An isoleucine on a strand, with both its side chain and its backbone within a binder's reach, marks this site on the Gins51 C-terminal domain-containing protein from an unclassified Candidatus Bathyarchaeota. Loops and a neighboring helix complete the surface, and the binder is a 122-residue nanobody. All structures and binding effects described here are computed predictions, not measurements.

Target sequence: MYDQLYEAWRRELENTELQMLPTEFYRTTAKYVKRLKKESRMLDRRSLRARLLEKEMRNVKRMIRGLVQTRFRKLVERGSRGKRVRFDFLTSEEKKIYKGVQPLAEAYQVFIESTLRGNTSKLDVEQKRKRIVLRFLESVPEIIGSDMKAHGPFKVEDVSSLPVENAKILVNQNLAESVEVLLTGENL

Starting design: EVQLVESGGGVVQPGGSLRLSCAASGFTLSNGQMYWYRQAAGIERELIASIIGGNPGKYADSVKGRFTISRDNSENTMYLQMNSLRAEDTGLYYCVKVDAARRGSPSGGYVWGQGTLVTVSS

In silico complex, binder last:
Amino acid sequence: MYDQLYEAWRRELENTELQMLPTEFYRTTAKYVKRLKKESRMLDRRSLRARLLEKEMRNVKRMIRGLVQTRFRKLVERGSRGKRVRFDFLTSEEKKIYKGVQPLAEAYQVFIESTLRGNTSKLDVEQKRKRIVLRFLESVPEIIGSDMKAHGPFKVEDVSSLPVENAKILVNQNLAESVEVLLTGENL
Amino acid sequence: EVQLVESGGGVVQPGGSLRLSCAASGFTLSNGQMYWYRQAAGIERELIASIIGGNPGKYADSVKGRFTISRDNSENTMYLQMNSLRAEDTGLYYCVKVDAARRGSPSGGYVWGQGTLVTVSS
Repeated sequence: MYDQLYEAWRRELENTELQMLPTEFYRTTAKYVKRLKKESRMLDRRSLRARLLEKEMRNVKRMIRGLVQTRFRKLVERGSRGKRVRFDFLTSEEKKIYKGVQPLAEAYQVFIESTLRGNTSKLDVEQKRKRIVLRFLESVPEIIGSDMKAHGPFKVEDVSSLPVENAKILVNQNLAESVEVLLTGENL
Repeated sequence: EVQLVESGGGVVQPGGSLRLSCAASGFTLSNGQMYWYRQAAGIERELIASIIGGNPGKYADSVKGRFTISRDNSENTMYLQMNSLRAEDTGLYYCVKVDAARRGSPSGGYVWGQGTLVTVSS
């Protein structure tokens, strides 16, 4: 498990693009951390084995934090630029997190564009209800959204936010499916 | 098979109006992602309007307020009403549909009509 975590962490830090992780990666990693903690409590604190286990735990914690933070930054960056994200590259937890990240990233993009036009008033009103997050089931060519902007092209397993008008057509044609996006003004 | 046939082009004076038609077959307009493009001689095609399913049309800034895209589901026909025409509106007007089944073909996932010529001149 240590080697798998190390390779995932190294690949993620060494590449600018989001790297693939297995769906269960973080669950497996959490079980591994739990085992290390349990084993540590069973050892004599002054033994060589206890000292080696302590170093392993520190390295594991650092790699987990680095991996998660780096992947989160990549998700936000791609979301804010309207770029596609591979759904099959995400763990189960990250798929849930992505639902919350996408509206915020788009609000910032709208704010940037409004500021460039000399008007900041649009940000407050619209972001919540204009887009649907899709997972693509088939390849889709570049399309023009109801925002008159180009979107895509998309490949199988891409995840992206599209205007609701376009998204409904793609879902109705079985070219994409809605990733459940709970737009909440409530506490999370 | 998806096919698009444009009509309604012609010669008109500046400030005049024309209505273009796009007769569609092989799909239902309320399920389509449809566009109007135009091309002046020697210039790249310009996206001017879109209509997505049953939703209101959207427009490029160059034609906003002058052009209106609409559809008639009973005739499966899309329209482009062009008012206050200017010399720079002269060009070949195409209706276009996204057809993902044609992804990877020379069309690149798009179906184009043959075009209808609009000339704005005094």

Numbering runs sequentially along each chain, not by an antibody scheme. The isoleucine is target I144, met at the start by the binder's Y35 and framework L47. CDR1 and CDR2 reach the target helix spanning E165 to Q173, while CDR3 lies along target S139 to I143 and against L175.

With G32Y applied to the starting design, binding is predicted to be sharply reduced. This CDR1 glycine only grazes target I169, and the variant cannot be placed reliably on the target. A tyrosine ring may not fit here, or the loop may need glycine's backbone freedom.

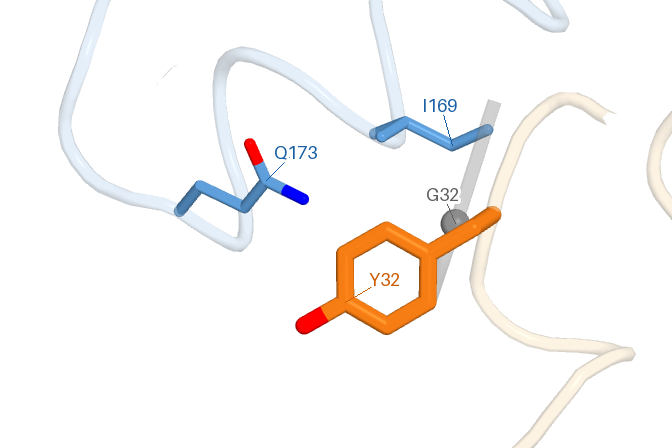
G32Y near target I169 and Q173, with the old side chain gray, the new one orange and target residues blue. Here and below, any dashes link polar atoms that lie close in one sampled model; the text counts only contacts that most of the models share.

The next swap, V98D, has a strongly unfavorable predicted effect. V98 in CDR3 rests against target I143, and no dependable bound structure emerges with aspartate. Burying a charge against a hydrophobic side chain is the likely cost.

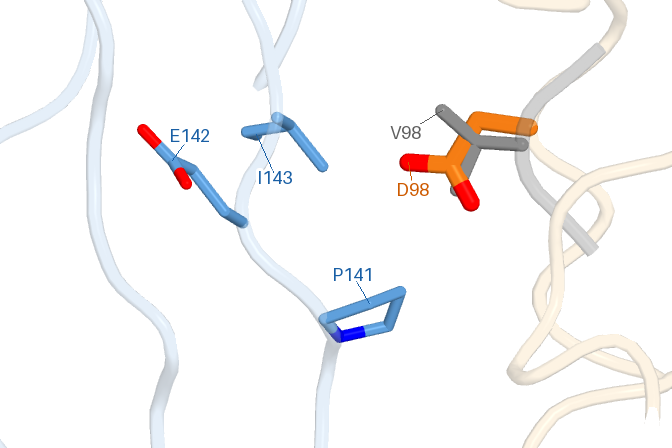
V98D laid onto the earlier pose, with target P141, E142 and I143.

The Y35I variant is expected to be far less able to bind. Y35 in CDR1 both leans on target I144 and hydrogen-bonds to its backbone. The variant's placement is uncertain, but isoleucine has neither the reach nor the hydroxyl to do both jobs.

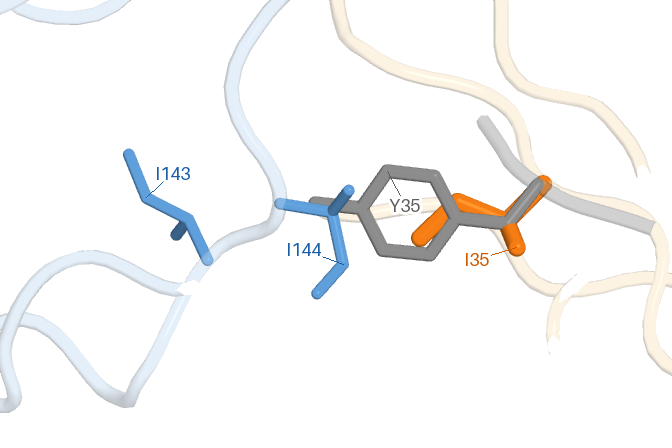
Y35I laid onto the earlier pose, with target I143 and I144.

The binder with Y110L is a much weaker predicted hit than the best design so far. Y110 in CDR3 lies against target E142 and hydrogen-bonds to its backbone. Leucine's side chain cannot make that bond, which may be why no convincing complex forms in the model.

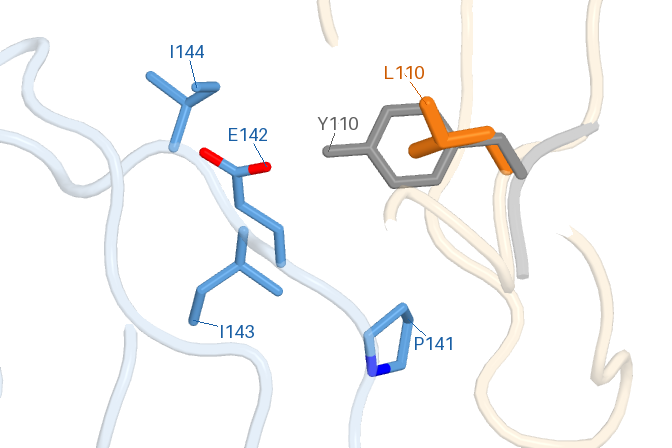
Y110L laid onto the earlier pose, with target P141 through I144.

With G53D, modelled binding drops steeply. G53 in CDR2 just brushes target I169, and the variant has no clear binding position. Aspartate plausibly brings bulk and charge too close to the helix.

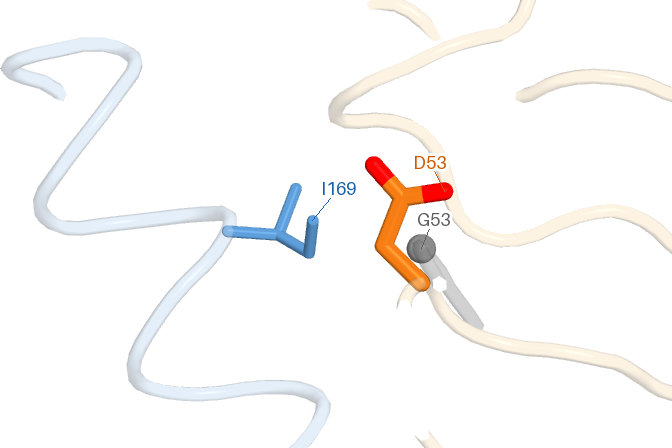
G53D laid onto the earlier pose, with target I169.

For Q33Y, the computed effect is unfavorable. Q33 in CDR1 hydrogen-bonds to target N166 and touches I169. Tyrosine's contacts cannot be trusted, though a rigid ring may fit against this helix less easily than a flexible chain.

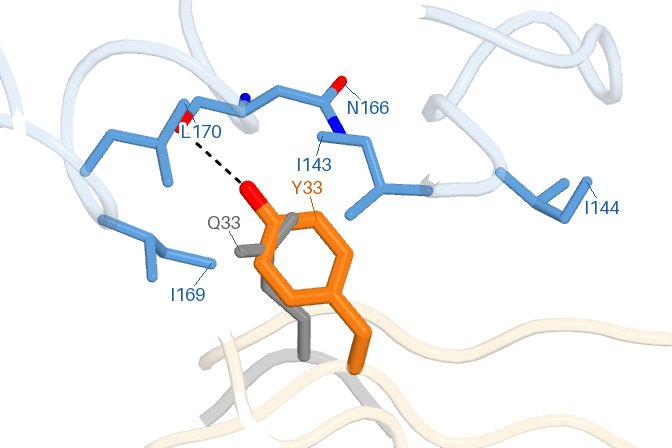
Q33Y with target I143, I144, N166, I169 and L170.

The S30Q variant is predicted to bind about as well as before. Neither residue at this CDR1 position keeps a contact with the target, consistent with an exposed site outside the interface. The swap is not carried forward.

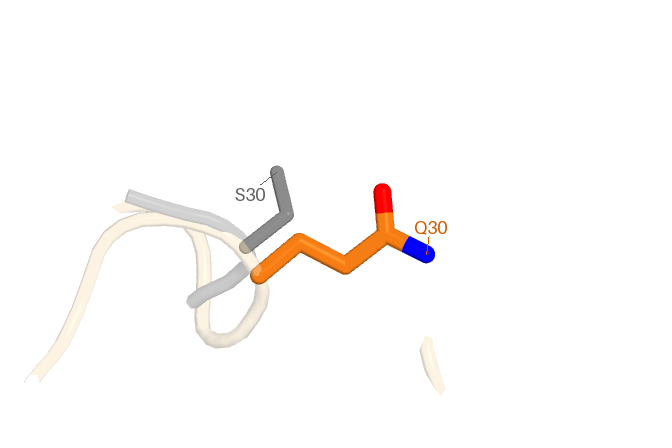
S30Q, with no target residue close enough to be drawn.

The binder with K58G/Y110F is modelled as a far weaker hit. K58 in CDR2 lies across target S146 and M148, and glycine removes that side chain. Phenylalanine keeps the ring of Y110 but drops the hydroxyl available to the target's E142 backbone. With two swaps and no reliable complex, the loss cannot be apportioned.

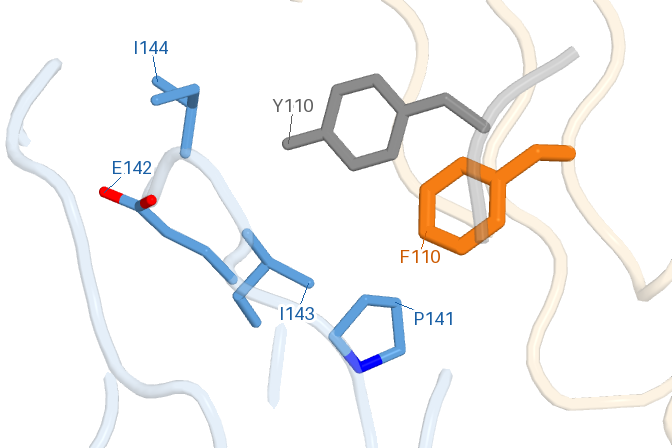
Y110F laid onto the earlier pose, with target P141 through I144.

With K58N alone, binding is predicted to be reduced. The variant's position on the target is unresolved, but asparagine is probably too short to replace lysine's long aliphatic stretch over target S146 and M148.

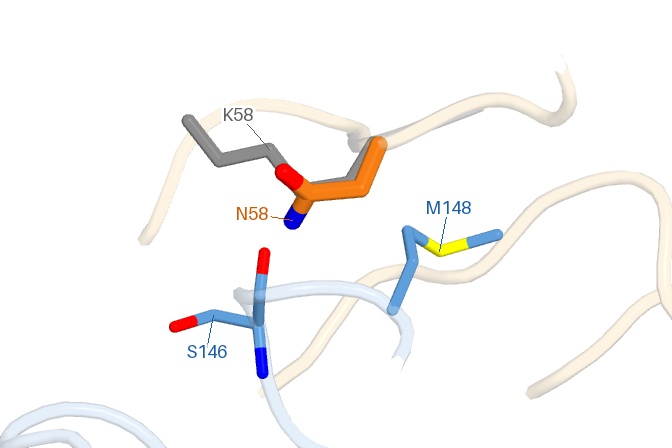
K58N laid onto the earlier pose, with target S146 and M148.

The A100S step is unfavorable for predicted binding. A100 in CDR3 sits against target L175, whereas the serine variant settles into no trustworthy arrangement. A hydroxyl may be poorly accommodated beside that leucine.

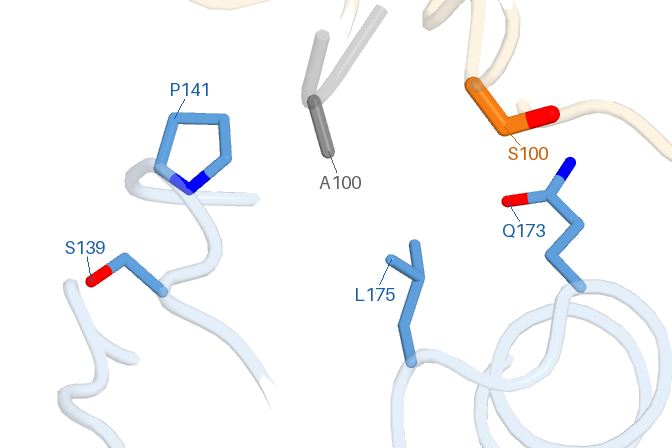
A100S laid onto the earlier pose, with target S139, P141, Q173 and L175.

Q33M is expected to leave the binder better able to bind. Glutamine's hydrogen bond to target N166 goes, but methionine still touches N166 and I169 and now reaches I143 and L170. A flexible, nonpolar chain appears to suit the hydrophobic space between strand and helix. This becomes the best design so far.

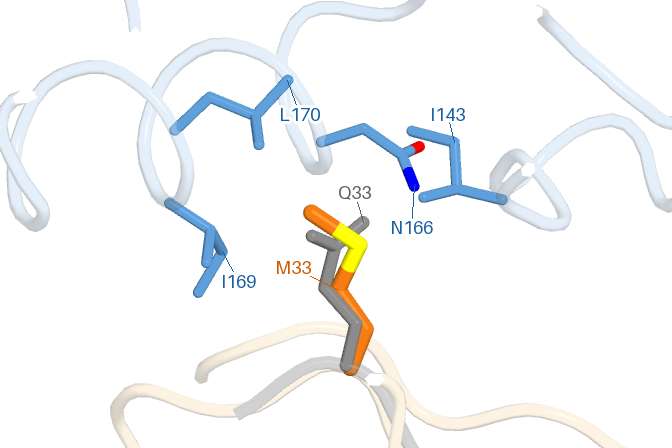
Q33M with target I143, N166, I169 and L170.

Adding N31G/A100S gives a much weaker predicted hit than the Q33M design, with no credible bound arrangement. N31 in CDR1 hydrogen-bonds through its backbone to target Q173. Glycine could keep that bond, but might loosen the loop. A100S, beside target L175, is already unfavorable alone and likely contributes.

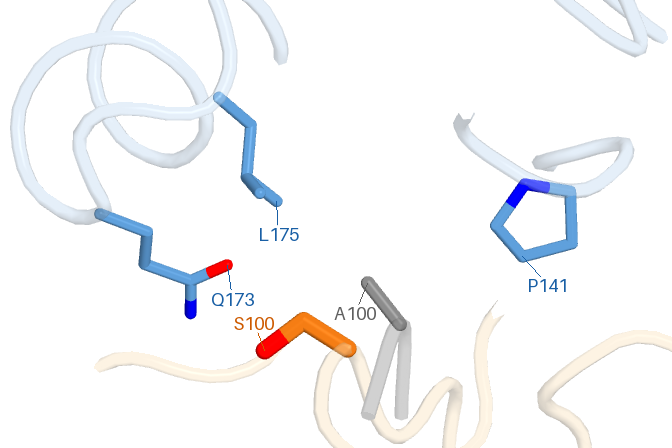
A100S with target P141, Q173 and L175.

With G53F/V98I applied, computed binding is greatly reduced. The original residues sit by target I169 and I143 respectively, and their replacements cannot be located with confidence. Crowding at binder position 53 would agree with G53D, but this step does not separate the swaps.

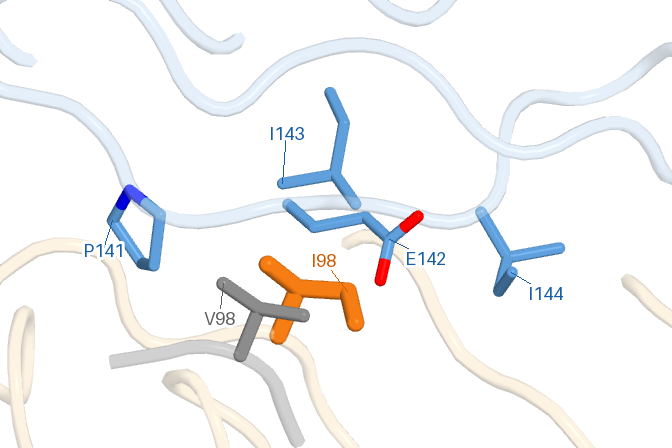
V98I with target P141 through I144.

For R103N, the predicted effect is favorable. R103 in CDR3 simply rests on target S139, while asparagine hydrogen-bonds to it and contacts V140 and P141. The shorter amide seems to fit this loop more closely in this design. R103N is kept alongside Q33M.

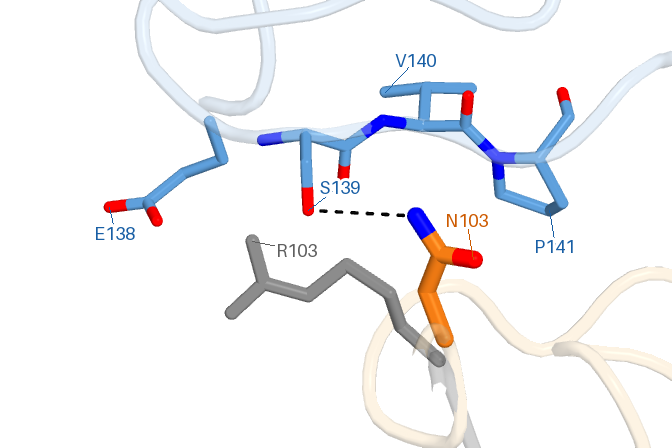
R103N with target E138, S139, V140 and P141.

The N55G/V98W variant is predicted to bind better than the best design so far. Where valine meets only target I143, tryptophan also covers V140, P141 and L170. In CDR2, glycine gives up most of N55's contact with target E165.

Nearby, binder A100 moves from target L175 to Q173, and binder N103 picks up L175. The binder's N31 loses its bond to Q173, and K58 leaves target S146. The broader hydrophobic contact is a plausible source of the gain, though neither swap is tested alone. Both are carried forward.

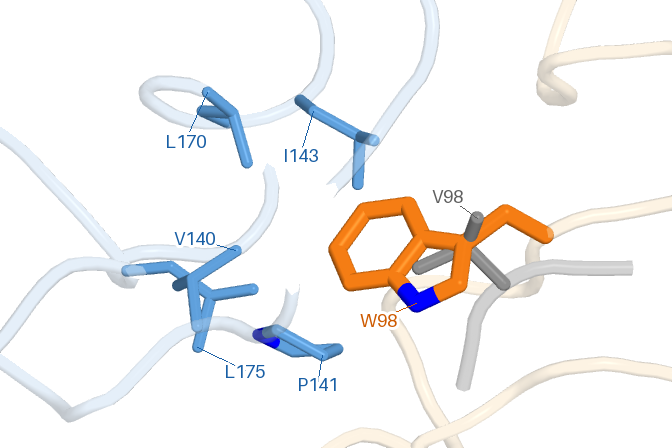
V98W with target V140, P141, I143, L170 and L175.

The binder with Y35V is a far weaker hit by prediction. Valine still touches target I144, but the backbone hydrogen bond is gone. Together with Y35I, this suggests that a branched hydrophobic residue cannot stand in for tyrosine's ring and hydroxyl.

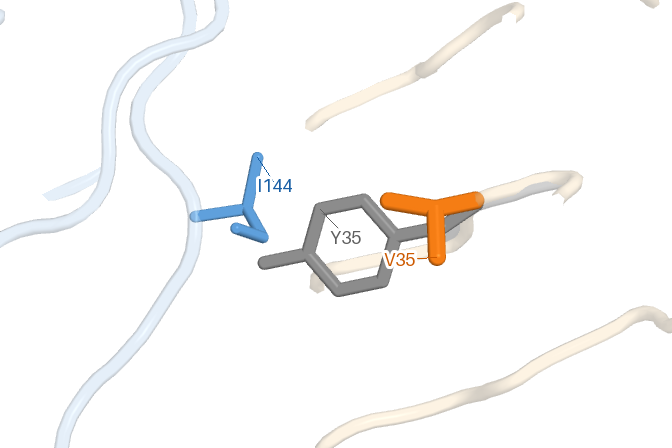
Y35V with target I144.

With M33I, binding is expected to be reduced. Isoleucine keeps target I143 but loses N166, I169 and L170, and binder Y35 no longer bonds to the target's I144 backbone. Methionine's length and unbranched shape therefore seem to matter as well as its hydrophobicity.

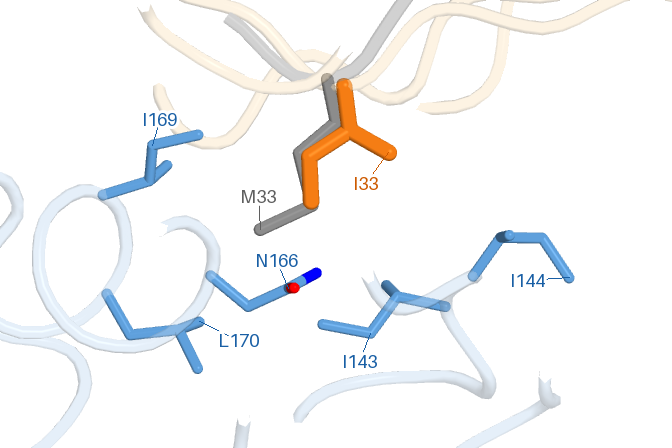
M33I with target I143, I144, N166, I169 and L170.

The L29F/N103R step is about neutral for computed binding. Position 29 in CDR1 makes no lasting target contact with either residue. Arginine, like asparagine in this design, bonds to the target's S139 backbone and touches L175, and it adds a salt bridge to E138 and contact with P141. Meanwhile binder L47 loses target I144, and binder Y110 shifts its backbone partner from E142 to I144. Gains and losses may cancel, and the pair is not kept.

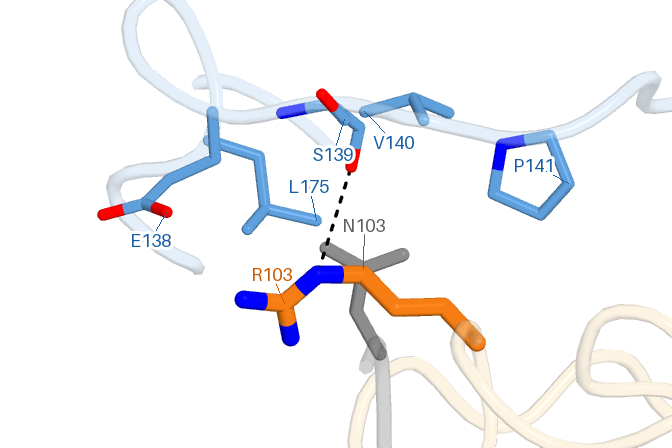
N103R with target E138, S139, V140, P141 and L175.

The best design overall carries Q33M/N55G/V98W/R103N. Its predicted binding is far better than that of the start, and its modelled interface is moderately confident.

Final design: EVQLVESGGGVVQPGGSLRLSCAASGFTLSNGMMYWYRQAAGIERELIASIIGGGPGKYADSVKGRFTISRDNSENTMYLQMNSLRAEDTGLYYCVKWDAARNGSPSGGYVWGQGTLVTVSS

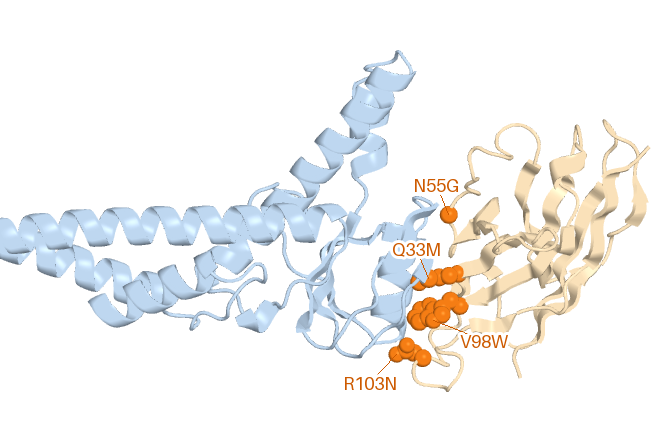
The final complex, with the target pale blue, the binder pale orange and side chains that differ from the start as orange spheres.

The predictions favor a binder that covers the hydrophobic surface around target I143 and L170 while hydrogen-bonding to the adjacent backbone. For the hydrophobic surface, they prefer a long, flexible methionine at binder position 33 and, at least when paired with G55, a broad tryptophan at 98. For the backbone, they favor tyrosines at 35 and 110, reaching target I144 and E142, and a hydrogen-bonding residue at 103 for target S139. Asparagine serves there, although arginine is comparable in the later design when accompanied by L29F.

Around this core, binder L47 and K58 cover target M148, I52 spans the strand and helix, and a small A100 meets target Q173. The predictions argue against a charge at 98, aliphatic replacements for either tyrosine, tyrosine or isoleucine at 33, a shorter side chain at 58 and serine at 100. They also favor leaving the binder's G32 and G53, both close to target I169, as glycines.